Interviewer: The target is an OmpR/PhoB-type domain-containing protein from an unclassified Mesorhizobium.

Target sequence: MNPRSSKTIVVNGITLDFAAGILRDSQGKDVVFRSQAFAVLEYLSRHTDRVVTKDELMQAIWPGIAVTDDSLVQCIGDIRRALRDKNQMALKVVPKRGYRLAIDAAEWPIEPTGGAGRRPS

Starting antibody Fv, numbered sequentially along each chain: VH: QVQLVESGGGVVQPGGSLRLSCAASGFTFSNYLMHWVRQVPGKGLEWVAIIYVTPDLIYYADSVQGRFTISRDNSKKTLFLRMNSLRAEDTAVYYCAKNLSSSGALDYWGQGTLVTVSS VL: DIQMTQSPSTLSASVGDRVTITCRASQGIRSDLAWYQQKPGKAPKLLIYKASTLQSGVPSRFSGSGSGTEFTLTITSLQPEDFATYYCQQYYYRPTFGQGTKVEIK

Co-folded model of the target and the binder:
Amino acid sequence: MNPRSSKTIVVNGITLDFAAGILRDSQGKDVVFRSQAFAVLEYLSRHTDRVVTKDELMQAIWPGIAVTDDSLVQCIGDIRRALRDKNQMALKVVPKRGYRLAIDAAEWPIEPTGGAGRRPS
Amino acid sequence: QVQLVESGGGVVQPGGSLRLSCAASGFTFSNYLMHWVRQVPGKGLEWVAIIYVTPDLIYYADSVQGRFTISRDNSKKTLFLRMNSLRAEDTAVYYCAKNLSSSGALDYWGQGTLVTVSS
Amino acid sequence: DIQMTQSPSTLSASVGDRVTITCRASQGIRSDLAWYQQKPGKAPKLLIYKASTLQSGVPSRFSGSGSGTEFTLTITSLQPEDFATYYCQQYYYRPTFGQGTKVEIK
Repeated sequence: MNPRSSKTIVVNGITLDFAAGILRDSQGKDVVFRSQAFAVLEYLSRHTDRVVTKDELMQAIWPGIAVTDDSLVQCIGDIRRALRDKNQMALKVVPKRGYRLAIDAAEWPIEPTGGAGRRPS
Repeated sequence: QVQLVESGGGVVQPGGSLRLSCAASGFTFSNYLMHWVRQVPGKGLEWVAIIYVTPDLIYYADSVQGRFTISRDNSKKTLFLRMNSLRAEDTAVYYCAKNLSSSGALDYWGQGTLVTVSS
Repeated sequence: DIQMTQSPSTLSASVGDRVTITCRASQGIRSDLAWYQQKPGKAPKLLIYKASTLQSGVPSRFSGSGSGTEFTLTITSLQPEDFATYYCQQYYYRPTFGQGTKVEIK
């Protein structure tokens, strides 16, 4: 079993379910969230202990020569809006270096009773 | 010129397994996200899975989650789909497709390989 | 998931006609939409991405428009090689395709 499949993170009432590849609102409803932005968010969630450089993100999510900074900037904006991160407390920009998801994941929560990852109903 | 060639399709019983391969050439394979897409003969298209390059971020359609595994070998320029617990509704032509790097559109497709799940 | 609905399902046309195919998304997808052409026994071929950007090598008689939930593919002067099935695809969220529009000879 993939250990990632039981990991979730909650930011401002938004549940990040990486096993299912979705976001859920405070009522448990799926939130449509641009796939490229989700991939950026998941990558950042794997590296909360350090700053992830722009180049590293661009190589992971948009490898090749067609990528511009505008694509990454749009994804960062999408993430902030989806997580309601107006004050930039969760998704931090480190000038001239990159980005860091500032969520303490030292002991990530086990899914609540009744859930072992996403179950289709 | 870009070329994708799928192989490994065939006839299998329900509950069986298959492994599909897609040989890539004509582009730097390790620089591109890759997809599997399937099509029931004479019908519409259904996205199956996507794999990123570094790290290997992977996402599946709900219909195959937990049964199919997408993977890649960048040194051999090959994409794979291991299909387990096959069902009749998995019968389709399976296409390997290259992601257009600035979007999620699929700019090159292979010829497809037929998978038939029947008892 | 985001449902994509094409209309019409089948369209009869003559060479030289202007053909319009529509695609509707069940939720907003901005401009993250592609159009594909598929002929029998062949893989789909990308025509348009980002709703309106023509893929390299695709004739200029093809055009796309729309954003949000409504999108249109237009062929301004139908040619014999354009008789095929056309699919839209959103890539805003987990990719989904329309059910297809078959363009047939009248």

Designer: Every structure and binding effect here is predicted, not measured.

Interviewer: Does H:Leu33Met damage the interface?

Designer: Yes, predicted binding suffers badly. H:Leu33, in CDR-H1, rests against the target's Pro63 (unprefixed residues are the target's). Methionine merely grazes Ile61, and H:Tyr52 loses its Ile61 contact. Branched leucine probably fits better. The starting design remains the reference.

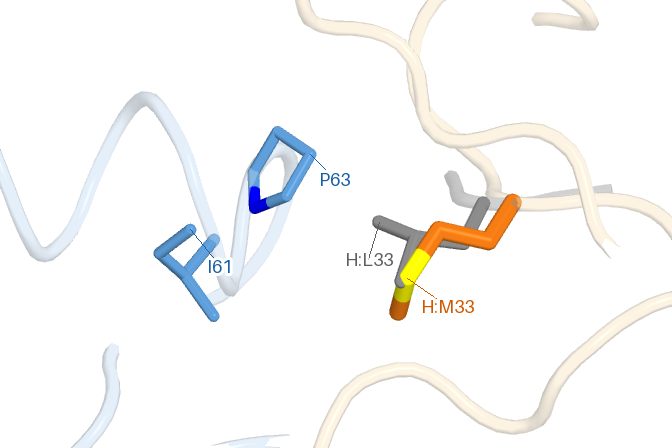
H:Leu33Met near Ile61 and Pro63, with the old side chain gray, the new one orange and target residues blue. These views use one predicted model apiece and draw its polar contacts as dashes; some don't hold up in repeat predictions, and the text doesn't count them.

Interviewer: What's the verdict on H:Val53Thr, H:Thr54Val and L:Asp32Tyr?

Designer: Unfavourable, with much weaker predicted binding. Originally, H:Val53 packs against Pro63, H:Thr54 brushes Ala60, and L:Asp32 forms a salt bridge with Arg34. The variant has no reliable placement, so blame can't be assigned.

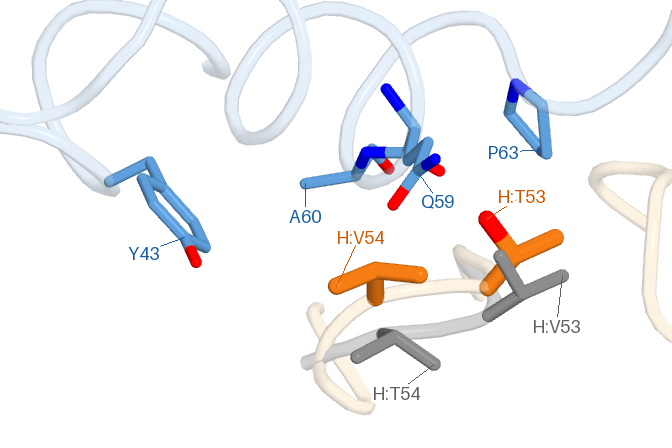
H:Thr54Val and H:Val53Thr overlaid on the earlier pose, near Tyr43, Ala60 and Pro63.

Interviewer: Does the H:Thr54Met, H:Ser102Ile, L:Lys50Trp variant hold on more tightly?

Designer: Seemingly not; its modelled grip loosens sharply. The old residues offer little: a light touch on Ala60, no stable contact, and a positive charge near Arg34, respectively. The bulkier replacements might crowd the interface, but their pose is too uncertain to tell.

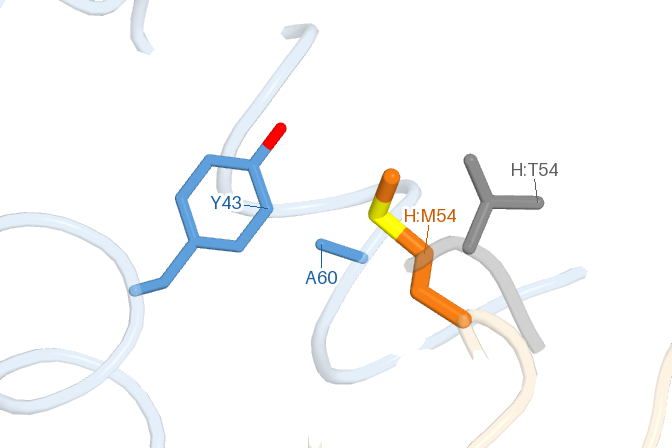
H:Thr54Met beside Tyr43 and Ala60.

Interviewer: With H:Tyr52Phe, H:Ser101Trp and L:Asp32Glu, is binding tighter or looser?

Designer: Far looser, by prediction, with no dependable pose. H:Tyr52, which lies against Ala39 and Ile61, loses its hydroxyl. H:Ser101, skimming Trp62 and Pro63, grows much larger, and the acid paired with Arg34 lengthens. Any could be responsible.

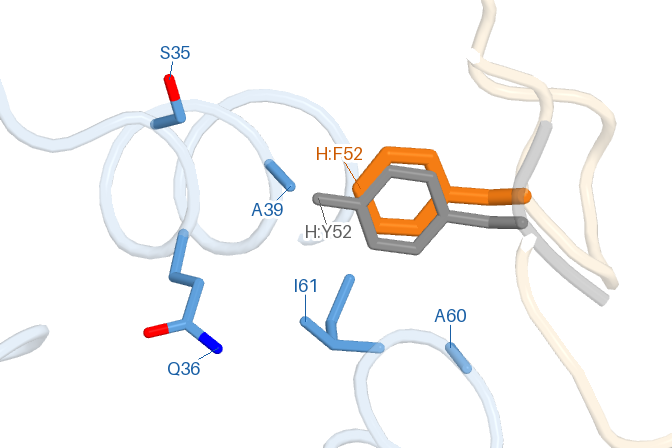
H:Tyr52Phe near Ala39 and Ile61.

Interviewer: Would I regret ordering H:Tyr32Ala with H:Tyr52Arg and H:Leu57Ile?

Designer: Probably; predicted binding gets much worse. H:Tyr32 has no lasting target contact, while H:Leu57 leans on Glu42. Arginine may suit the nonpolar Ala39 and Ile61 poorly, though no trustworthy pose supports that guess.

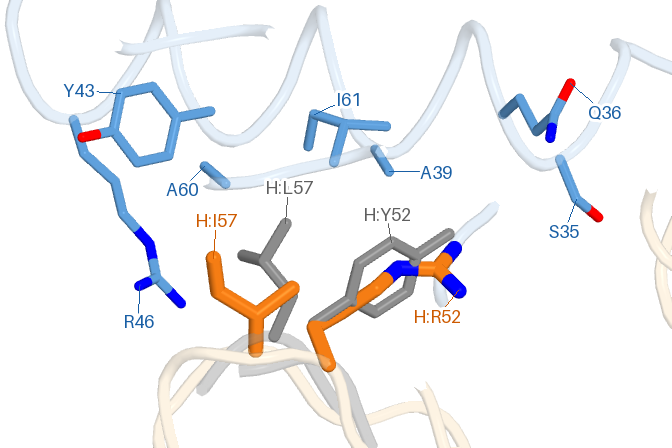
H:Tyr52Arg and H:Leu57Ile overlaid on the earlier pose, near Ala39, Arg46 and Ile61.

Interviewer: Do H:Tyr59Gln and L:Asp32Asn help or hurt?

Designer: They hurt predicted binding greatly. H:Tyr59 covers Gly21 and Phe38 and hydrogen-bonds to Glu42. The pair removes that ring and the charge facing Arg34. Either loss could matter, and the new contacts can't be established.

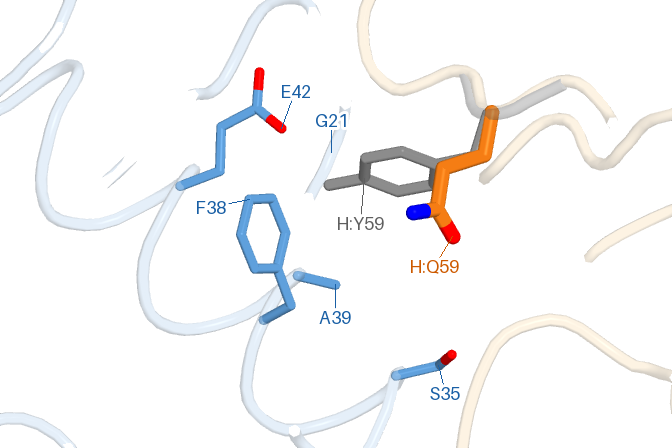
H:Tyr59Gln overlaid on the earlier pose, near Gly21, Phe38 and Glu42.

Interviewer: Do H:Leu33Ala, H:Tyr52Trp and L:Tyr93Asn damage the interface?

Designer: Yes, binding likely suffers severely. They alter the residues lying against Pro63, against Ala39 and Ile61, and against Val32, respectively. With no convincing placement, their effects can't be separated.

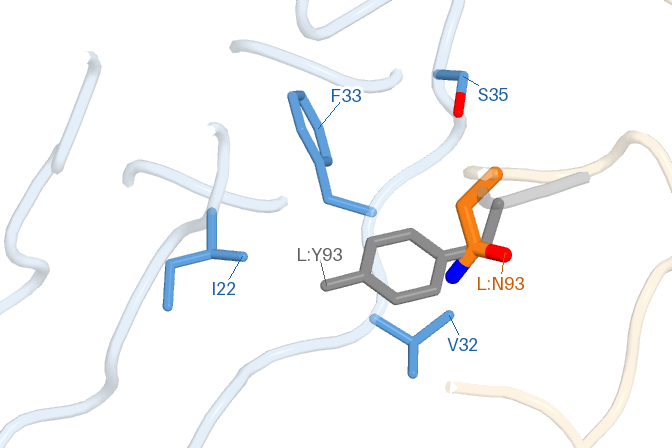
L:Tyr93Asn overlaid on the earlier pose, near Val32, Phe33 and Ser35.

Interviewer: What's the verdict on H:Ser101Asn?

Designer: Favourable: predicted binding improves. In CDR-H3, serine only skims Trp62 and Pro63. Asparagine packs against Pro63 and hydrogen-bonds to its backbone, presumably because its amide reaches farther to donate to the carbonyl. This becomes the reference.

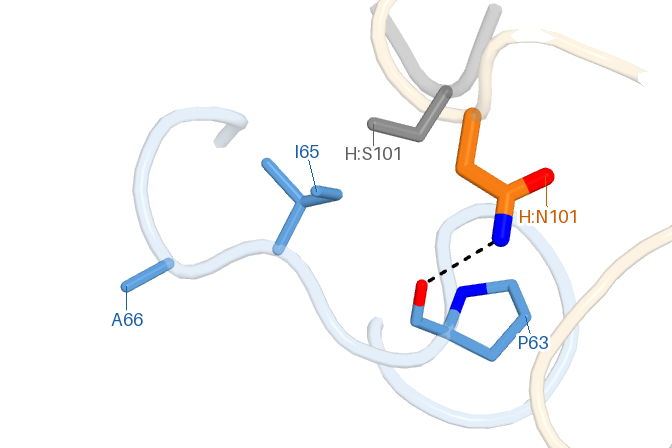
H:Ser101Asn beside Pro63, Ile65 and Ala66.

Interviewer: Does adding H:Ser103Glu and H:Gly104Glu tighten the grip?

Designer: Seemingly yes, in the prediction. H:Glu103 gives up serine's faint touch on Gln36, but H:Glu104 packs against that residue, where glycine had no stable contact. H:Ile58 gains a backbone hydrogen bond with Arg4, and H:Asn101 reaches Ile65. Neither glutamate forms a salt bridge, so packing may matter more than charge. Both join the reference.

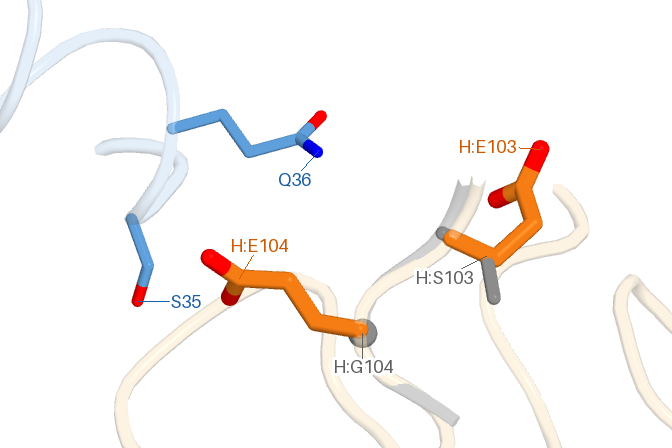
H:Gly104Glu and H:Ser103Glu near Ser35 and Gln36.

Interviewer: Relative to that reference, is L:Tyr93Asp tighter or looser?

Designer: Much looser, as modelled. The backbone hydrogen bond with Ser35 survives, but this CDR-L3 position stops packing against Val32 and Phe33. A short, charged side chain seems a poor substitute for a ring on that hydrophobic patch.

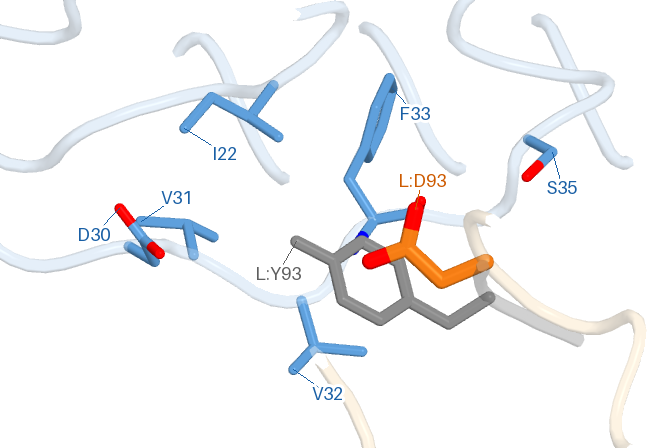
L:Tyr93Asp near Val32, Phe33 and Ser35.

Interviewer: Would I regret ordering H:Ile58Thr with H:Ser102Ile?

Designer: Probably; expected binding gets worse. H:Ile102 replaces glancing contacts with packing on Trp62 and Val67 and a backbone hydrogen bond with Gln36, and L:Tyr92 gains Phe33. But H:Thr58 loses the Arg4 bond. That loss may outweigh the gains, though the contacts don't settle it.

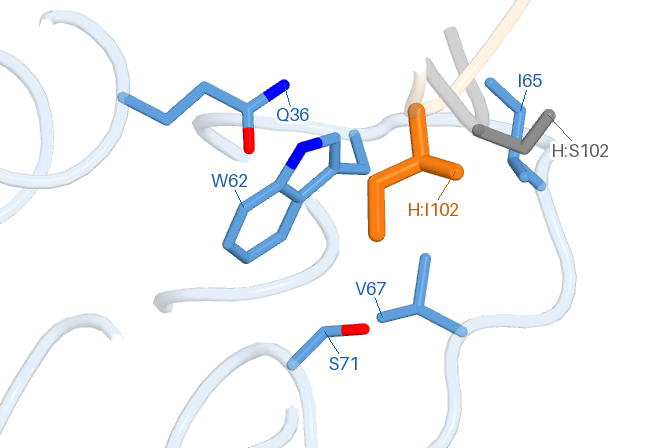
H:Ser102Ile near Gln36, Trp62 and Val67.

Interviewer: Do H:Ile58Pro and L:Tyr93Asn help or hurt?

Designer: They hurt predicted binding badly. L:Asn93 still meets Val32 and Phe33 but loses the Ser35 bond, and H:Pro58 trades the Arg4 bond for faint contacts around Gly21. The binder shifts: H:Ile50 and H:Tyr52 engage Ser35, while H:Leu33 leaves Pro63, H:Tyr52 leaves Ile61, and H:Tyr59 loses its Glu42 bond. Proline's rigid backbone may contribute.

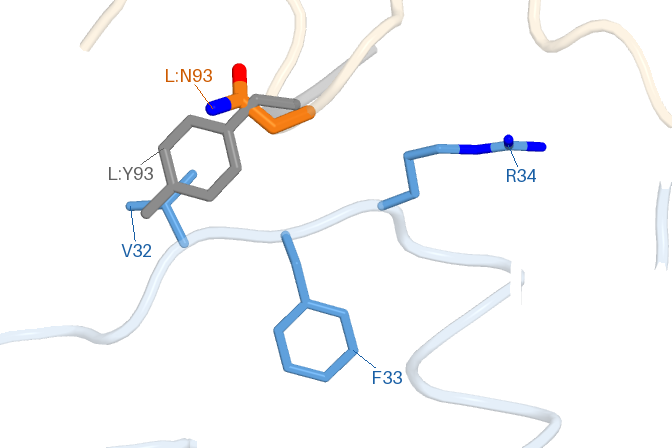
L:Tyr93Asn near Val32, Phe33 and Arg34, with the old binder overlaid on the new pose.

Interviewer: Do H:Thr54Val, L:Gln27Phe and L:Tyr93Phe damage the interface?

Designer: No, they likely benefit binding. H:Val54 settles against Tyr43 and Ala60, which threonine only brushes. L:Phe27 keeps glutamine's Val32 contact. L:Phe93 retains tyrosine's contacts and adds Ile22, and H:Pro55 gains a backbone hydrogen bond with Arg46. Less polar side chains plausibly suit these patches, though no single mutation can take the credit. All three enter the reference.

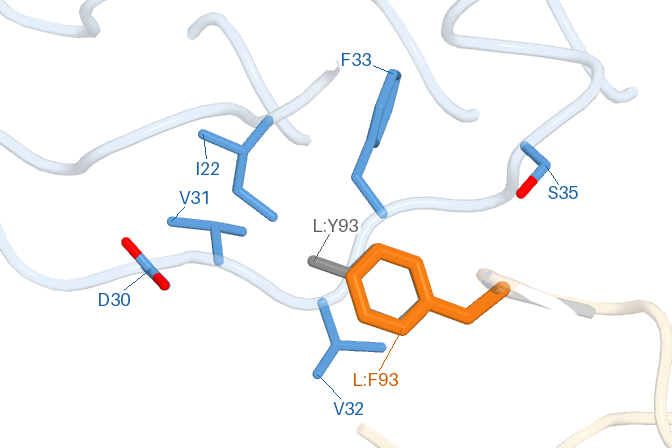
L:Tyr93Phe near Ile22, Val32 and Phe33.

Interviewer: What's the verdict on H:Asn101Asp, L:Asp32Tyr and L:Phe93Tyr?

Designer: Unfavourable, with weaker predicted binding. H:Asp101 touches Ile65 but loses Pro63, perhaps because a carboxylate can't donate a hydrogen bond. L:Tyr93 loses Ile22. L:Tyr32 swaps the salt bridge for packing on Arg34 and hydrogen bonds with Arg34 and Gln74, and L:Lys50 no longer sits near Arg34's like charge. Those gains apparently don't compensate.

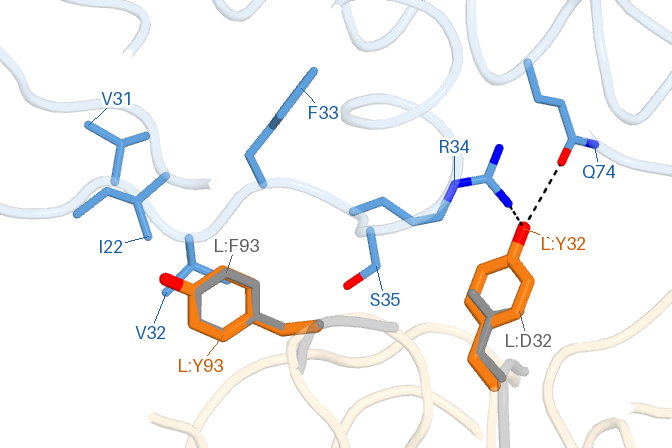
L:Phe93Tyr and L:Asp32Tyr near Ile22, Arg34 and Gln74.

Interviewer: Does the H:Val54Thr, H:Ser102Pro, L:Asp32Gly variant hold on more tightly?

Designer: Seemingly not; its computed grip loosens. H:Pro102 improves on serine's light touch, packing against Trp62 and Ile65 with a backbone bond to Gln36, and H:Asp56 gains a salt bridge with Arg46. But H:Thr54 loses Ala60, H:Pro55 loses its Arg46 bond, H:Asn101 stops packing on Pro63, and L:Gly32 abandons Arg34. The losses seem to dominate.

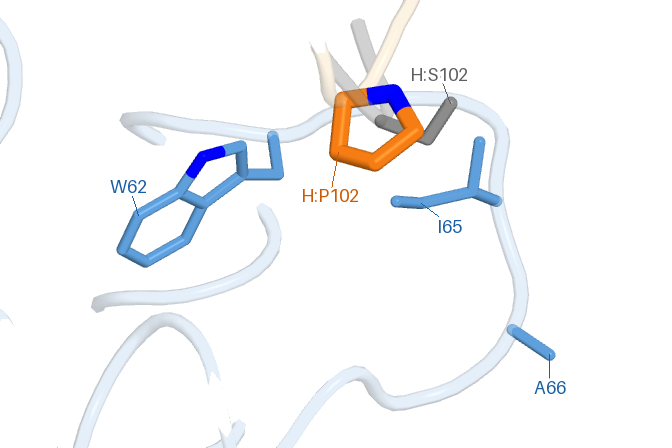
H:Ser102Pro near Trp62, Ile65 and Ala66.

Interviewer: Is H:Tyr52Trp on its own tighter or looser?

Designer: Far looser, by prediction. Tryptophan still contacts Ala39 and Ile61, while H:Tyr59 loses Ala39 and H:Leu57 gains Arg46. The larger ring may disturb CDR-H2, but these small changes don't explain so large a drop.

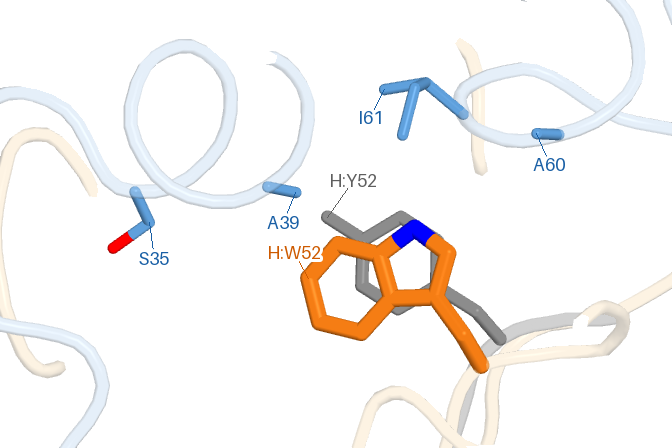
H:Tyr52Trp beside Ala39 and Ile61.

Interviewer: Would I regret ordering H:Pro55Ser with L:Phe93Asp?

Designer: Probably; predicted binding gets worse. H:Ser55 loses the Arg46 bond, and L:Asp93 keeps only Val32, giving up Ile22, Phe33 and Ser35. H:Tyr59 gains packing on Glu42 and H:Glu104 a hydrogen bond with Ser35, but aspartate again seems ill suited to the hydrophobic patch. The reference stands.

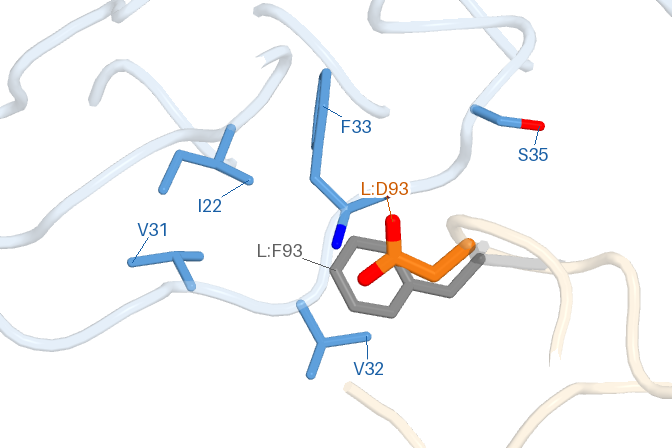
L:Phe93Asp near Ile22, Val32, Phe33 and Ser35.

Interviewer: Which design comes out best overall?

Designer: The one carrying H:Thr54Val, H:Ser101Asn, H:Ser103Glu, H:Gly104Glu, L:Gln27Phe and L:Tyr93Phe. Its predicted binding is far better than the starting design's, and its interface is modelled with confidence.

Its sequence: VH: QVQLVESGGGVVQPGGSLRLSCAASGFTFSNYLMHWVRQVPGKGLEWVAIIYVVPDLIYYADSVQGRFTISRDNSKKTLFLRMNSLRAEDTAVYYCAKNLNSEEALDYWGQGTLVTVSS VL: DIQMTQSPSTLSASVGDRVTITCRASFGIRSDLAWYQQKPGKAPKLLIYKASTLQSGVPSRFSGSGSGTEFTLTITSLQPEDFATYYCQQYYFRPTFGQGTKVEIK

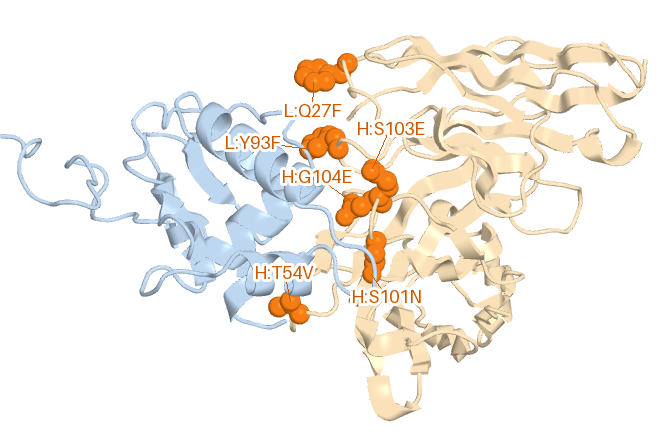
The whole final complex, with the target pale blue, the binder pale orange and side chains that differ from the start as orange spheres.

Interviewer: What does this target want from a binder?

Designer: The predictions favour an aromatic ring at L:93 over Ile22, Val32 and Phe33, with L:Phe27 alongside and CDR-L3 backbone bonds to Ser35. Around Pro63, they favour leucine at H:33 and a hydrogen-bond donor, asparagine, at H:101. CDR-H2 does best with H:Tyr52 against Ala39 and Ile61, H:Val54 against Tyr43 and Ala60, and H:Tyr59 bonded to Glu42, while H:Glu104 packs against Gln36. L:Asp32 looks worth keeping opposite Arg34, although it is only ever replaced alongside other mutations.

The clearest things to avoid are methionine at H:33, tryptophan at H:52 and aspartate at L:93, each sharply weakening predicted binding on its own. New contacts at H:102 bring no predicted net gain when established ones are lost elsewhere.